# Nanobody substitutions at the surface of an ArsR family regulator

A tyrosine projects from a strand of the target, a bacterial ArsR family transcriptional regulator, offering a ring for packing and a hydroxyl for hydrogen bonding. A helix, a second strand and adjoining loops complete the site. The binder is a 122-residue nanobody. All structures and outcomes here are computed predictions, plausible but not verified by measurement.

Target sequence: MLAATDRFETDLATLAEQAKALSHPARLRILQVLAERDECICGEIVDDLPLAQATVSRHLKKLKEAGLVQGTIDGPRVCYCLDRDALARLRGACDAFFGGLDLPAQPPSGECC

Starting binder sequence: QVQLVESGGGLVQPGGSLRLSCAASGRDSDLEDFELVAWFRQAPGQGLEAVATIAQFLDKIYYADSVKGRFTISRDNSKNTLYLQMNSLRAEDTAVYYCAARYFDGSGSFYWGQGTLVTVSS

Numbering is sequential along each chain and follows no antibody scheme. Every substitution is in the binder, and each mutant is built from and compared with the reference, the best design so far.

## CDR1 and CDR2 near the target helix

The first mutant carries p.Glu32Asp, shortening a CDR1 glutamate that only grazes target Lys61. Predicted binding holds steady, and the starting design remains the reference. The mutant cannot be placed reliably, but so marginal a contact plausibly matters little.

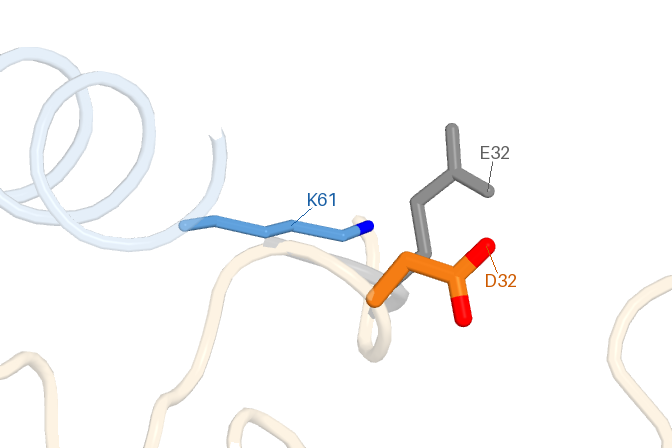
Close-up of p.Glu32Asp, with the old side chain in gray, the new one in orange and target Lys61 in blue. Each close-up shows one of several predicted models, with close polar atoms joined by dashes; a bond that most other predictions lack is treated as absent in the text.

Also in CDR1, p.Glu35Tyr replaces a glutamate lying against target Val78 and Tyr80. The mutant's predicted affinity probably sinks below that of the reference. No dependable structure emerges, although the rigid ring may be too bulky for this strand surface.

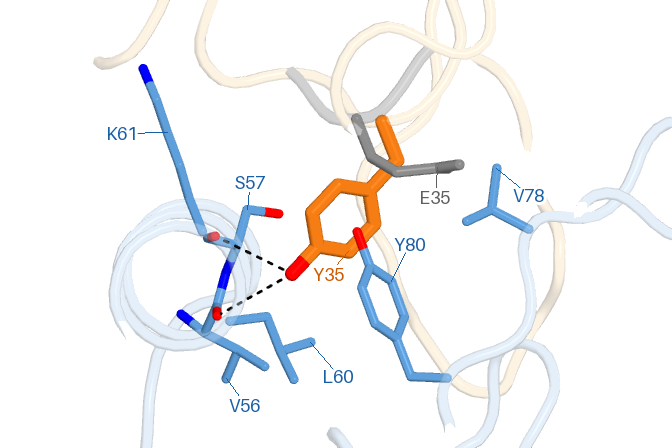
The p.Glu35Tyr substitution, with target residues including Leu60, Val78 and Tyr80.

In CDR2, p.Phe57Arg replaces a ring that touches target Ser57, Leu60, Lys61 and Tyr80. With arginine introduced, binding is expected to weaken, so phenylalanine stays. The new contacts are uncertain, but a positive charge beside target Lys61 could be repelled.

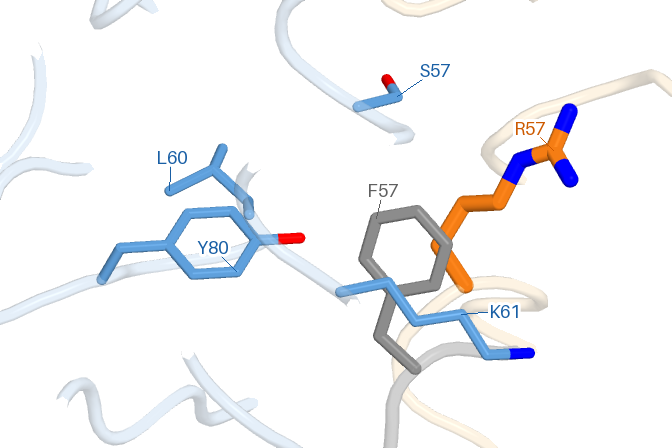
The p.Phe57Arg substitution beside target Ser57, Leu60, Lys61 and Tyr80.

## CDR3 at the start of the helix

The substitution p.Asp105Arg reverses the charge of a CDR3 residue that rests on target Gln53 and hydrogen-bonds to it. So edited, the binder is predicted to bind far more strongly, and this mutant becomes the reference. Arg105 still touches Gln53 and now bonds to the backbone of target Leu49 and Leu51. Its length and hydrogen-bond donors probably suit the loop's carbonyls, which aspartate cannot satisfy. Elsewhere, binder Leu36 meets target Pro76 and binder Thr53 bonds to target Gly75, while CDR1 gives up contacts with target Ala54, Ser57 and Arg58.

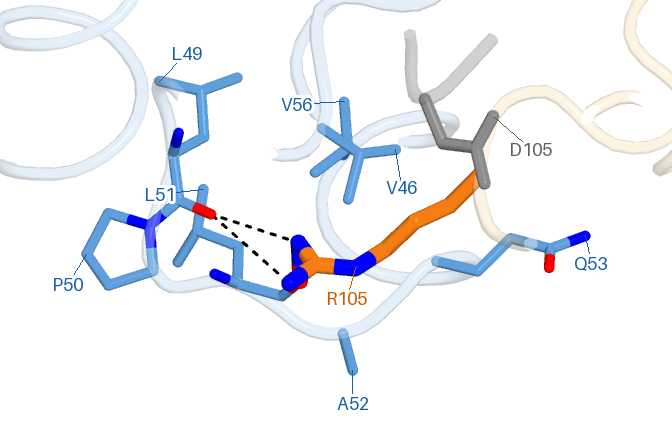
The p.Asp105Arg substitution, with target residues including Val46, Leu49, Leu51 and Gln53.

## CDR2 and CDR1 across the strands and helix

In CDR2, p.Ala55Met enlarges a residue seated on target Ile73 and Val78. The model leaves the reference as the better binder. Methionine keeps both contacts and reaches target Tyr80, but among other shifts, binder Lys60 loses its bond to the backbone of target Gly71. The added bulk may nudge CDR2 off the strand.

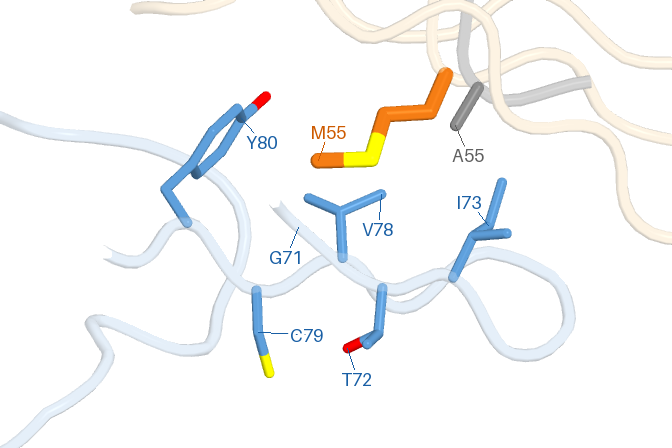
The p.Ala55Met substitution among target residues including Gly71, Ile73, Val78 and Tyr80.

The substitution p.Glu32Asp recurs in the Arg105 background, where the backbone of binder Glu32 hydrogen-bonds to target Lys61. Computed binding moves in neither direction, and the reference stands. Aspartate keeps the bond, as befits a main-chain interaction.

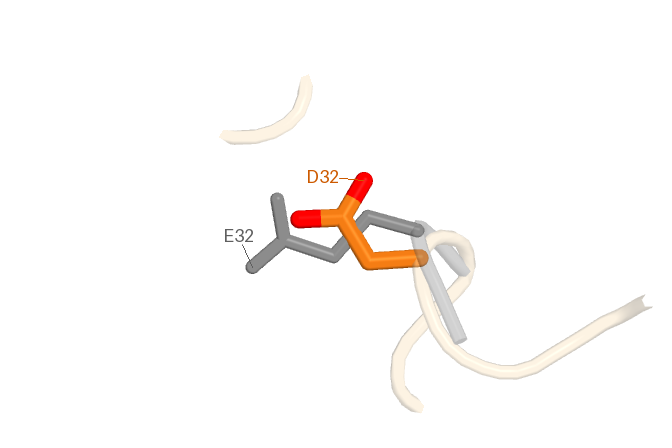
The p.Glu32Asp substitution, with no target residue near enough to draw.

With p.Ala55Val, a branched side chain replaces the methyl group facing target Ile73 and Val78. The predicted verdict is much worse binding. No reliable placement results. Taken with methionine, this suggests a tight space that is especially intolerant of branching next to the backbone.

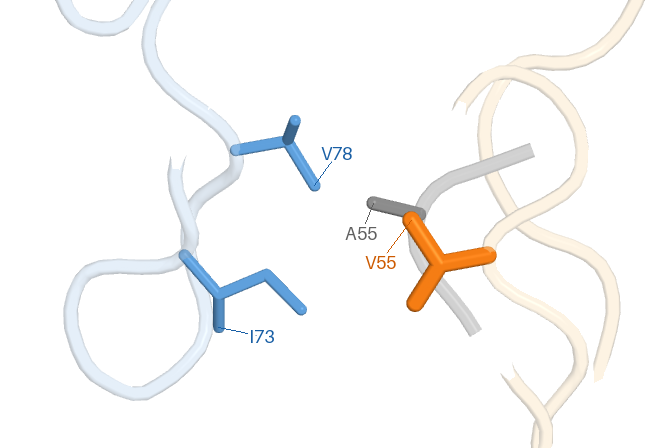
The p.Ala55Val substitution against target Ile73 and Val78.

Nearby, p.Leu58Ser puts a small polar residue in place of a CDR2 leucine that leans on target Gly71 and Tyr80. Modelled affinity probably falls far below that of the reference. The serine's contacts are unresolved, but loss of hydrophobic cover over the strands is a likely cause.

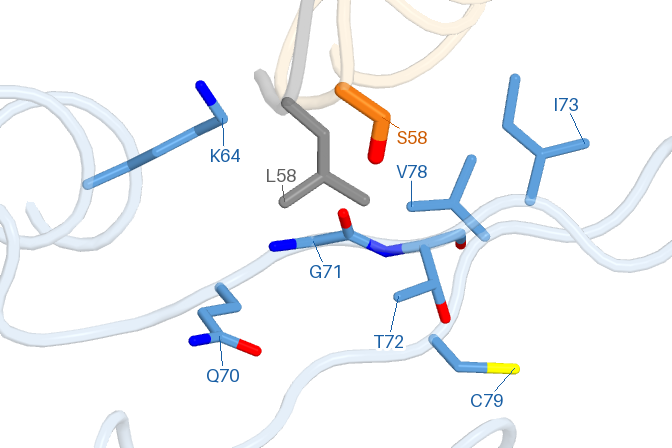
The p.Leu58Ser substitution, with target residues including Lys64, Gln70, Gly71 and Val78.

The substitution p.Thr53Tyr alters a CDR2 threonine that touches target Gly75 and bonds to its backbone. Once tyrosine is introduced, binding is predicted to weaken sharply. Tyrosine retains these contacts and adds target Pro76, and CDR1 regains helix contacts. However, binder Ala55, Leu58 and Lys60 lose contacts with target Val78, Tyr80 and Gly71, respectively, so the ring may lever CDR2 away from the strands.

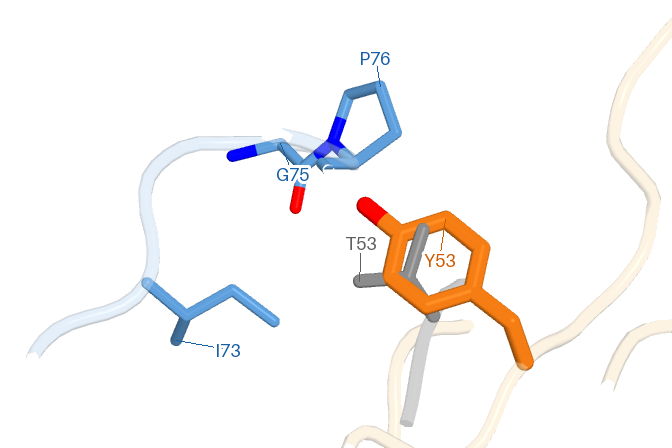
The p.Thr53Tyr substitution beside target Ile73, Gly75 and Pro76.

With p.Phe57Gln, a neutral amide replaces the ring lying along target Ser57, Leu60 and Lys61. The edited binder is expected to bind more strongly and becomes the reference. Glutamine preserves that packing and adds a hydrogen bond to target Ser57. It probably suits this partly polar helix by supplying a bond without arginine's charge. Other contacts shift too: binder Leu36 and Lys60 reach target Ile73, and binder Phe104 trades target Tyr80 for Ser57.

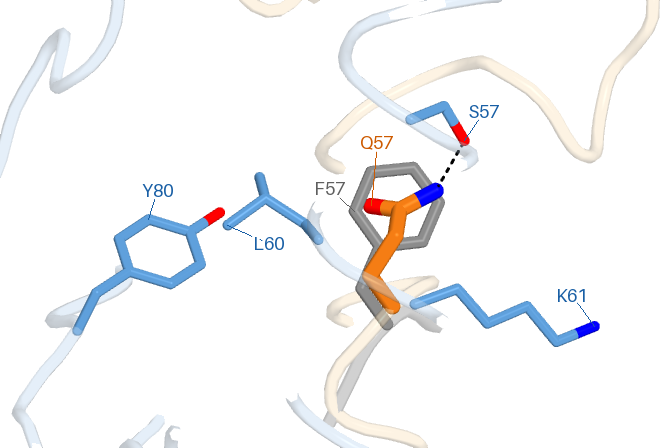
The p.Phe57Gln substitution beside target Ser57, Leu60, Lys61 and Tyr80.

## CDR3 against the target loops

The substitution p.Arg102Ala truncates a CDR3 arginine that hydrogen-bonds to the backbone of target Pro76. The reference is predicted to remain much the better binder. The mutant has no trustworthy bound structure, but alanine's side chain cannot donate that bond, which may anchor CDR3.

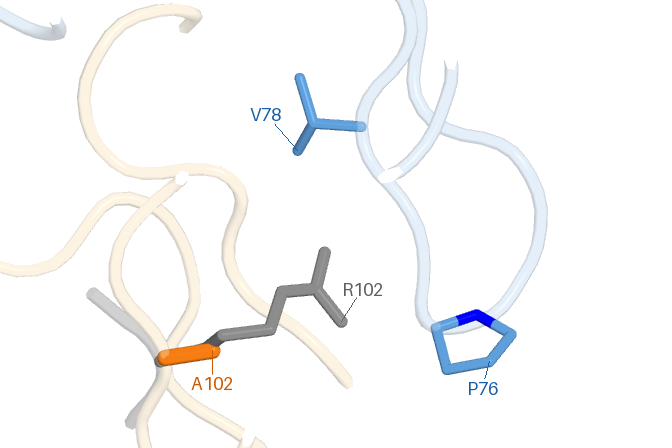
The p.Arg102Ala substitution near target Pro76 and Val78.

In p.Arg105Lys, lysine replaces an arginine that by now touches target Val46 and bonds to the backbone of Val46, Asp47 and Leu49. Predicted binding trends neither up nor down, and arginine is retained. Lysine bonds to the backbone of target Leu49 and Leu51, touches Asp47 and Val56, and bonds to Gln53 through its own main chain. Either long, positive donor appears to serve this loop.

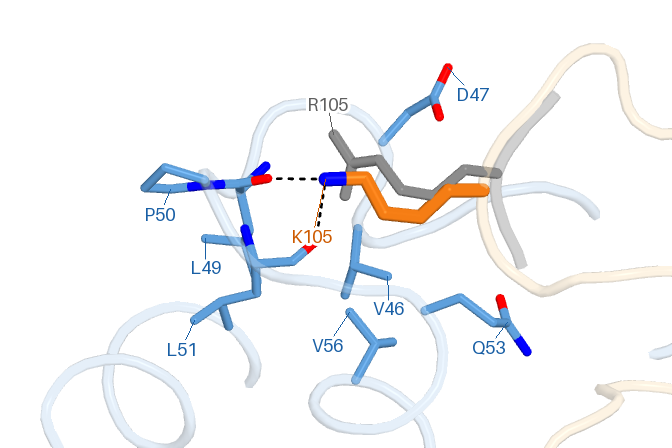
The p.Arg105Lys substitution, with target residues including Val46, Asp47, Leu49 and Leu51.

## CDR2 along the strands

The substitution p.Leu58Trp enlarges the leucine that meets target Gly71 and Tyr80. Binding, as computed, worsens greatly. The model cannot settle on a placement, and the indole may simply not fit. Since serine also fares poorly, this position seems to need a medium-sized hydrophobic residue.

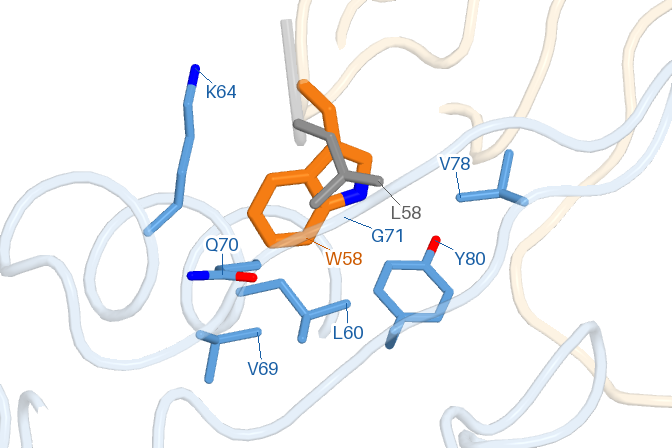
The p.Leu58Trp substitution among target residues including Lys64, Gln70, Gly71 and Tyr80.

Further along CDR2, p.Ile61Thr changes a residue that just brushes target Ile73. Predicted affinity probably stays level with that of the reference, which is kept. Threonine makes the same glancing contact, suggesting that the position contributes little.

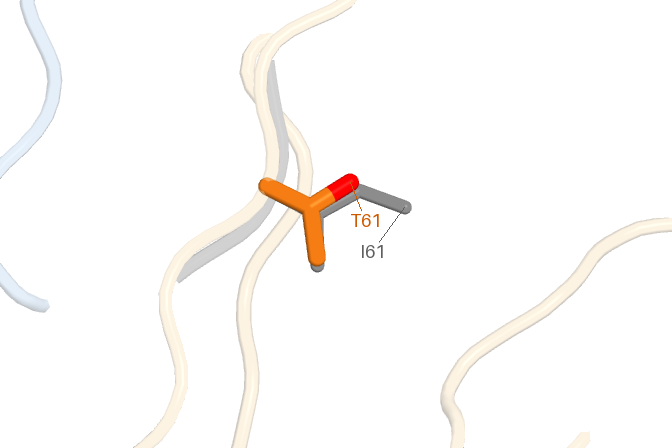
The p.Ile61Thr substitution, with no target residue close enough to show.

## CDR3 where loop meets helix

The substitution p.Tyr103Gly removes a CDR3 ring that rests on target Gln53. With glycine in place, binding is predicted to improve, and the mutant becomes the reference. Gly103 hardly reaches Gln53, while binder Arg105 adds a bond to the backbone of target Leu51. Less bulk or more backbone freedom may let CDR3 settle against the loop.

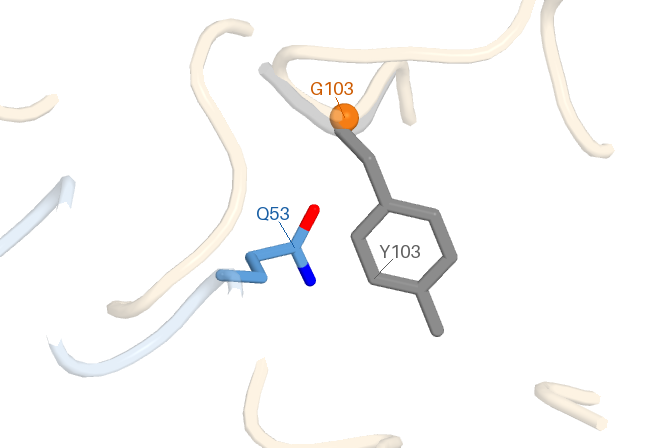
The p.Tyr103Gly substitution beside target Gln53.

With p.Gly108Ala, a methyl group is added to a residue whose backbone bonds to target Glu44. This mutant is expected to bind about as strongly and is not carried forward. Alanine has no persistent target contact, but new ones elsewhere, including a bond from the backbone of binder Gly106 to target Asp47, may compensate.

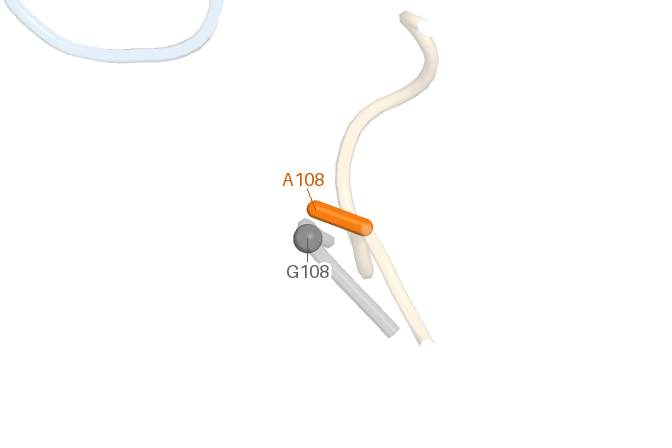
The p.Gly108Ala substitution, with no target residue within drawing range.

The substitution p.Arg105Asp restores the starting residue where arginine bonds to the backbone of target Val46, Asp47, Leu49 and Leu51. In the prediction, the reference remains the better binder. Aspartate holds no lasting contact, and binder Gly108 loses its bond to target Glu44. A short acidic side chain is probably mismatched to a loop presenting carbonyls and carboxylates.

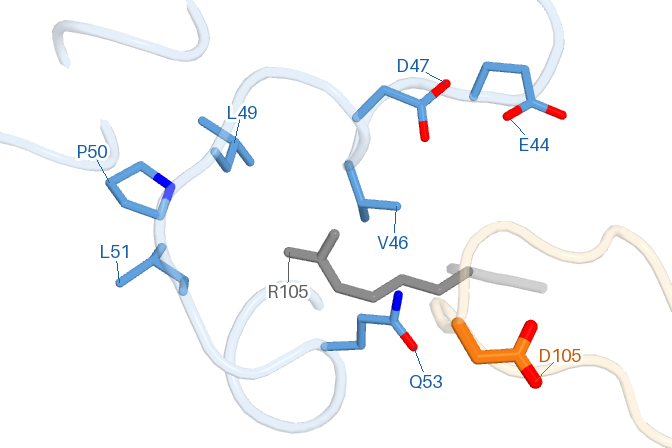
The p.Arg105Asp substitution, with target residues including Glu44, Val46, Asp47, Leu49 and Leu51.

## The whole interface

The best design combines p.Phe57Gln, p.Tyr103Gly and p.Asp105Arg. It is predicted to bind far better than the start, with a confidently modelled interface.

Final binder sequence: QVQLVESGGGLVQPGGSLRLSCAASGRDSDLEDFELVAWFRQAPGQGLEAVATIAQQLDKIYYADSVKGRFTISRDNSKNTLYLQMNSLRAEDTAVYYCAARGFRGSGSFYWGQGTLVTVSS

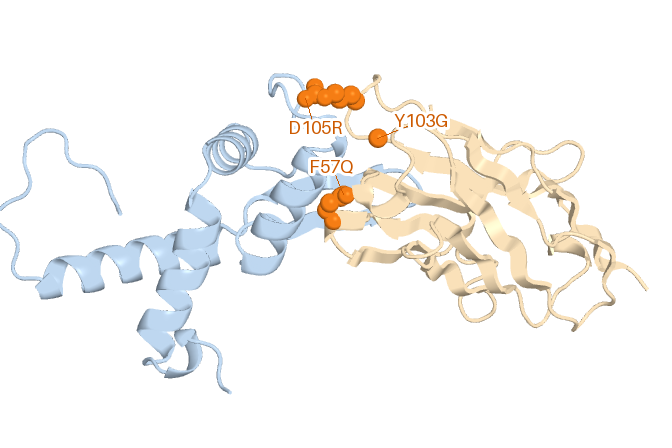
The final complex, with the target in pale blue, the binder in pale orange and side chains that differ from the start as orange spheres.

The predictions favor a long, positive donor, arginine or lysine, at binder position 105, facing the target backbone from Val46 to Leu51. They also favor glycine at 103 and neutral, polar glutamine at 57 against the helix. Over the strands, they prefer a small alanine at 55 on target Ile73 and Val78, and a medium-sized leucine at 58 and glutamate at 35 beside target Tyr80. Binder Thr53 and Arg102 supply bonds to the backbone of target Gly75 and Pro76.

Binder positions 32, 61 and 108 tolerate the modest changes tried. The predictions disfavor aspartate at 105, arginine at 57, truncation at 102, added bulk at 35, 53 or 55, and a much smaller or larger residue at 58.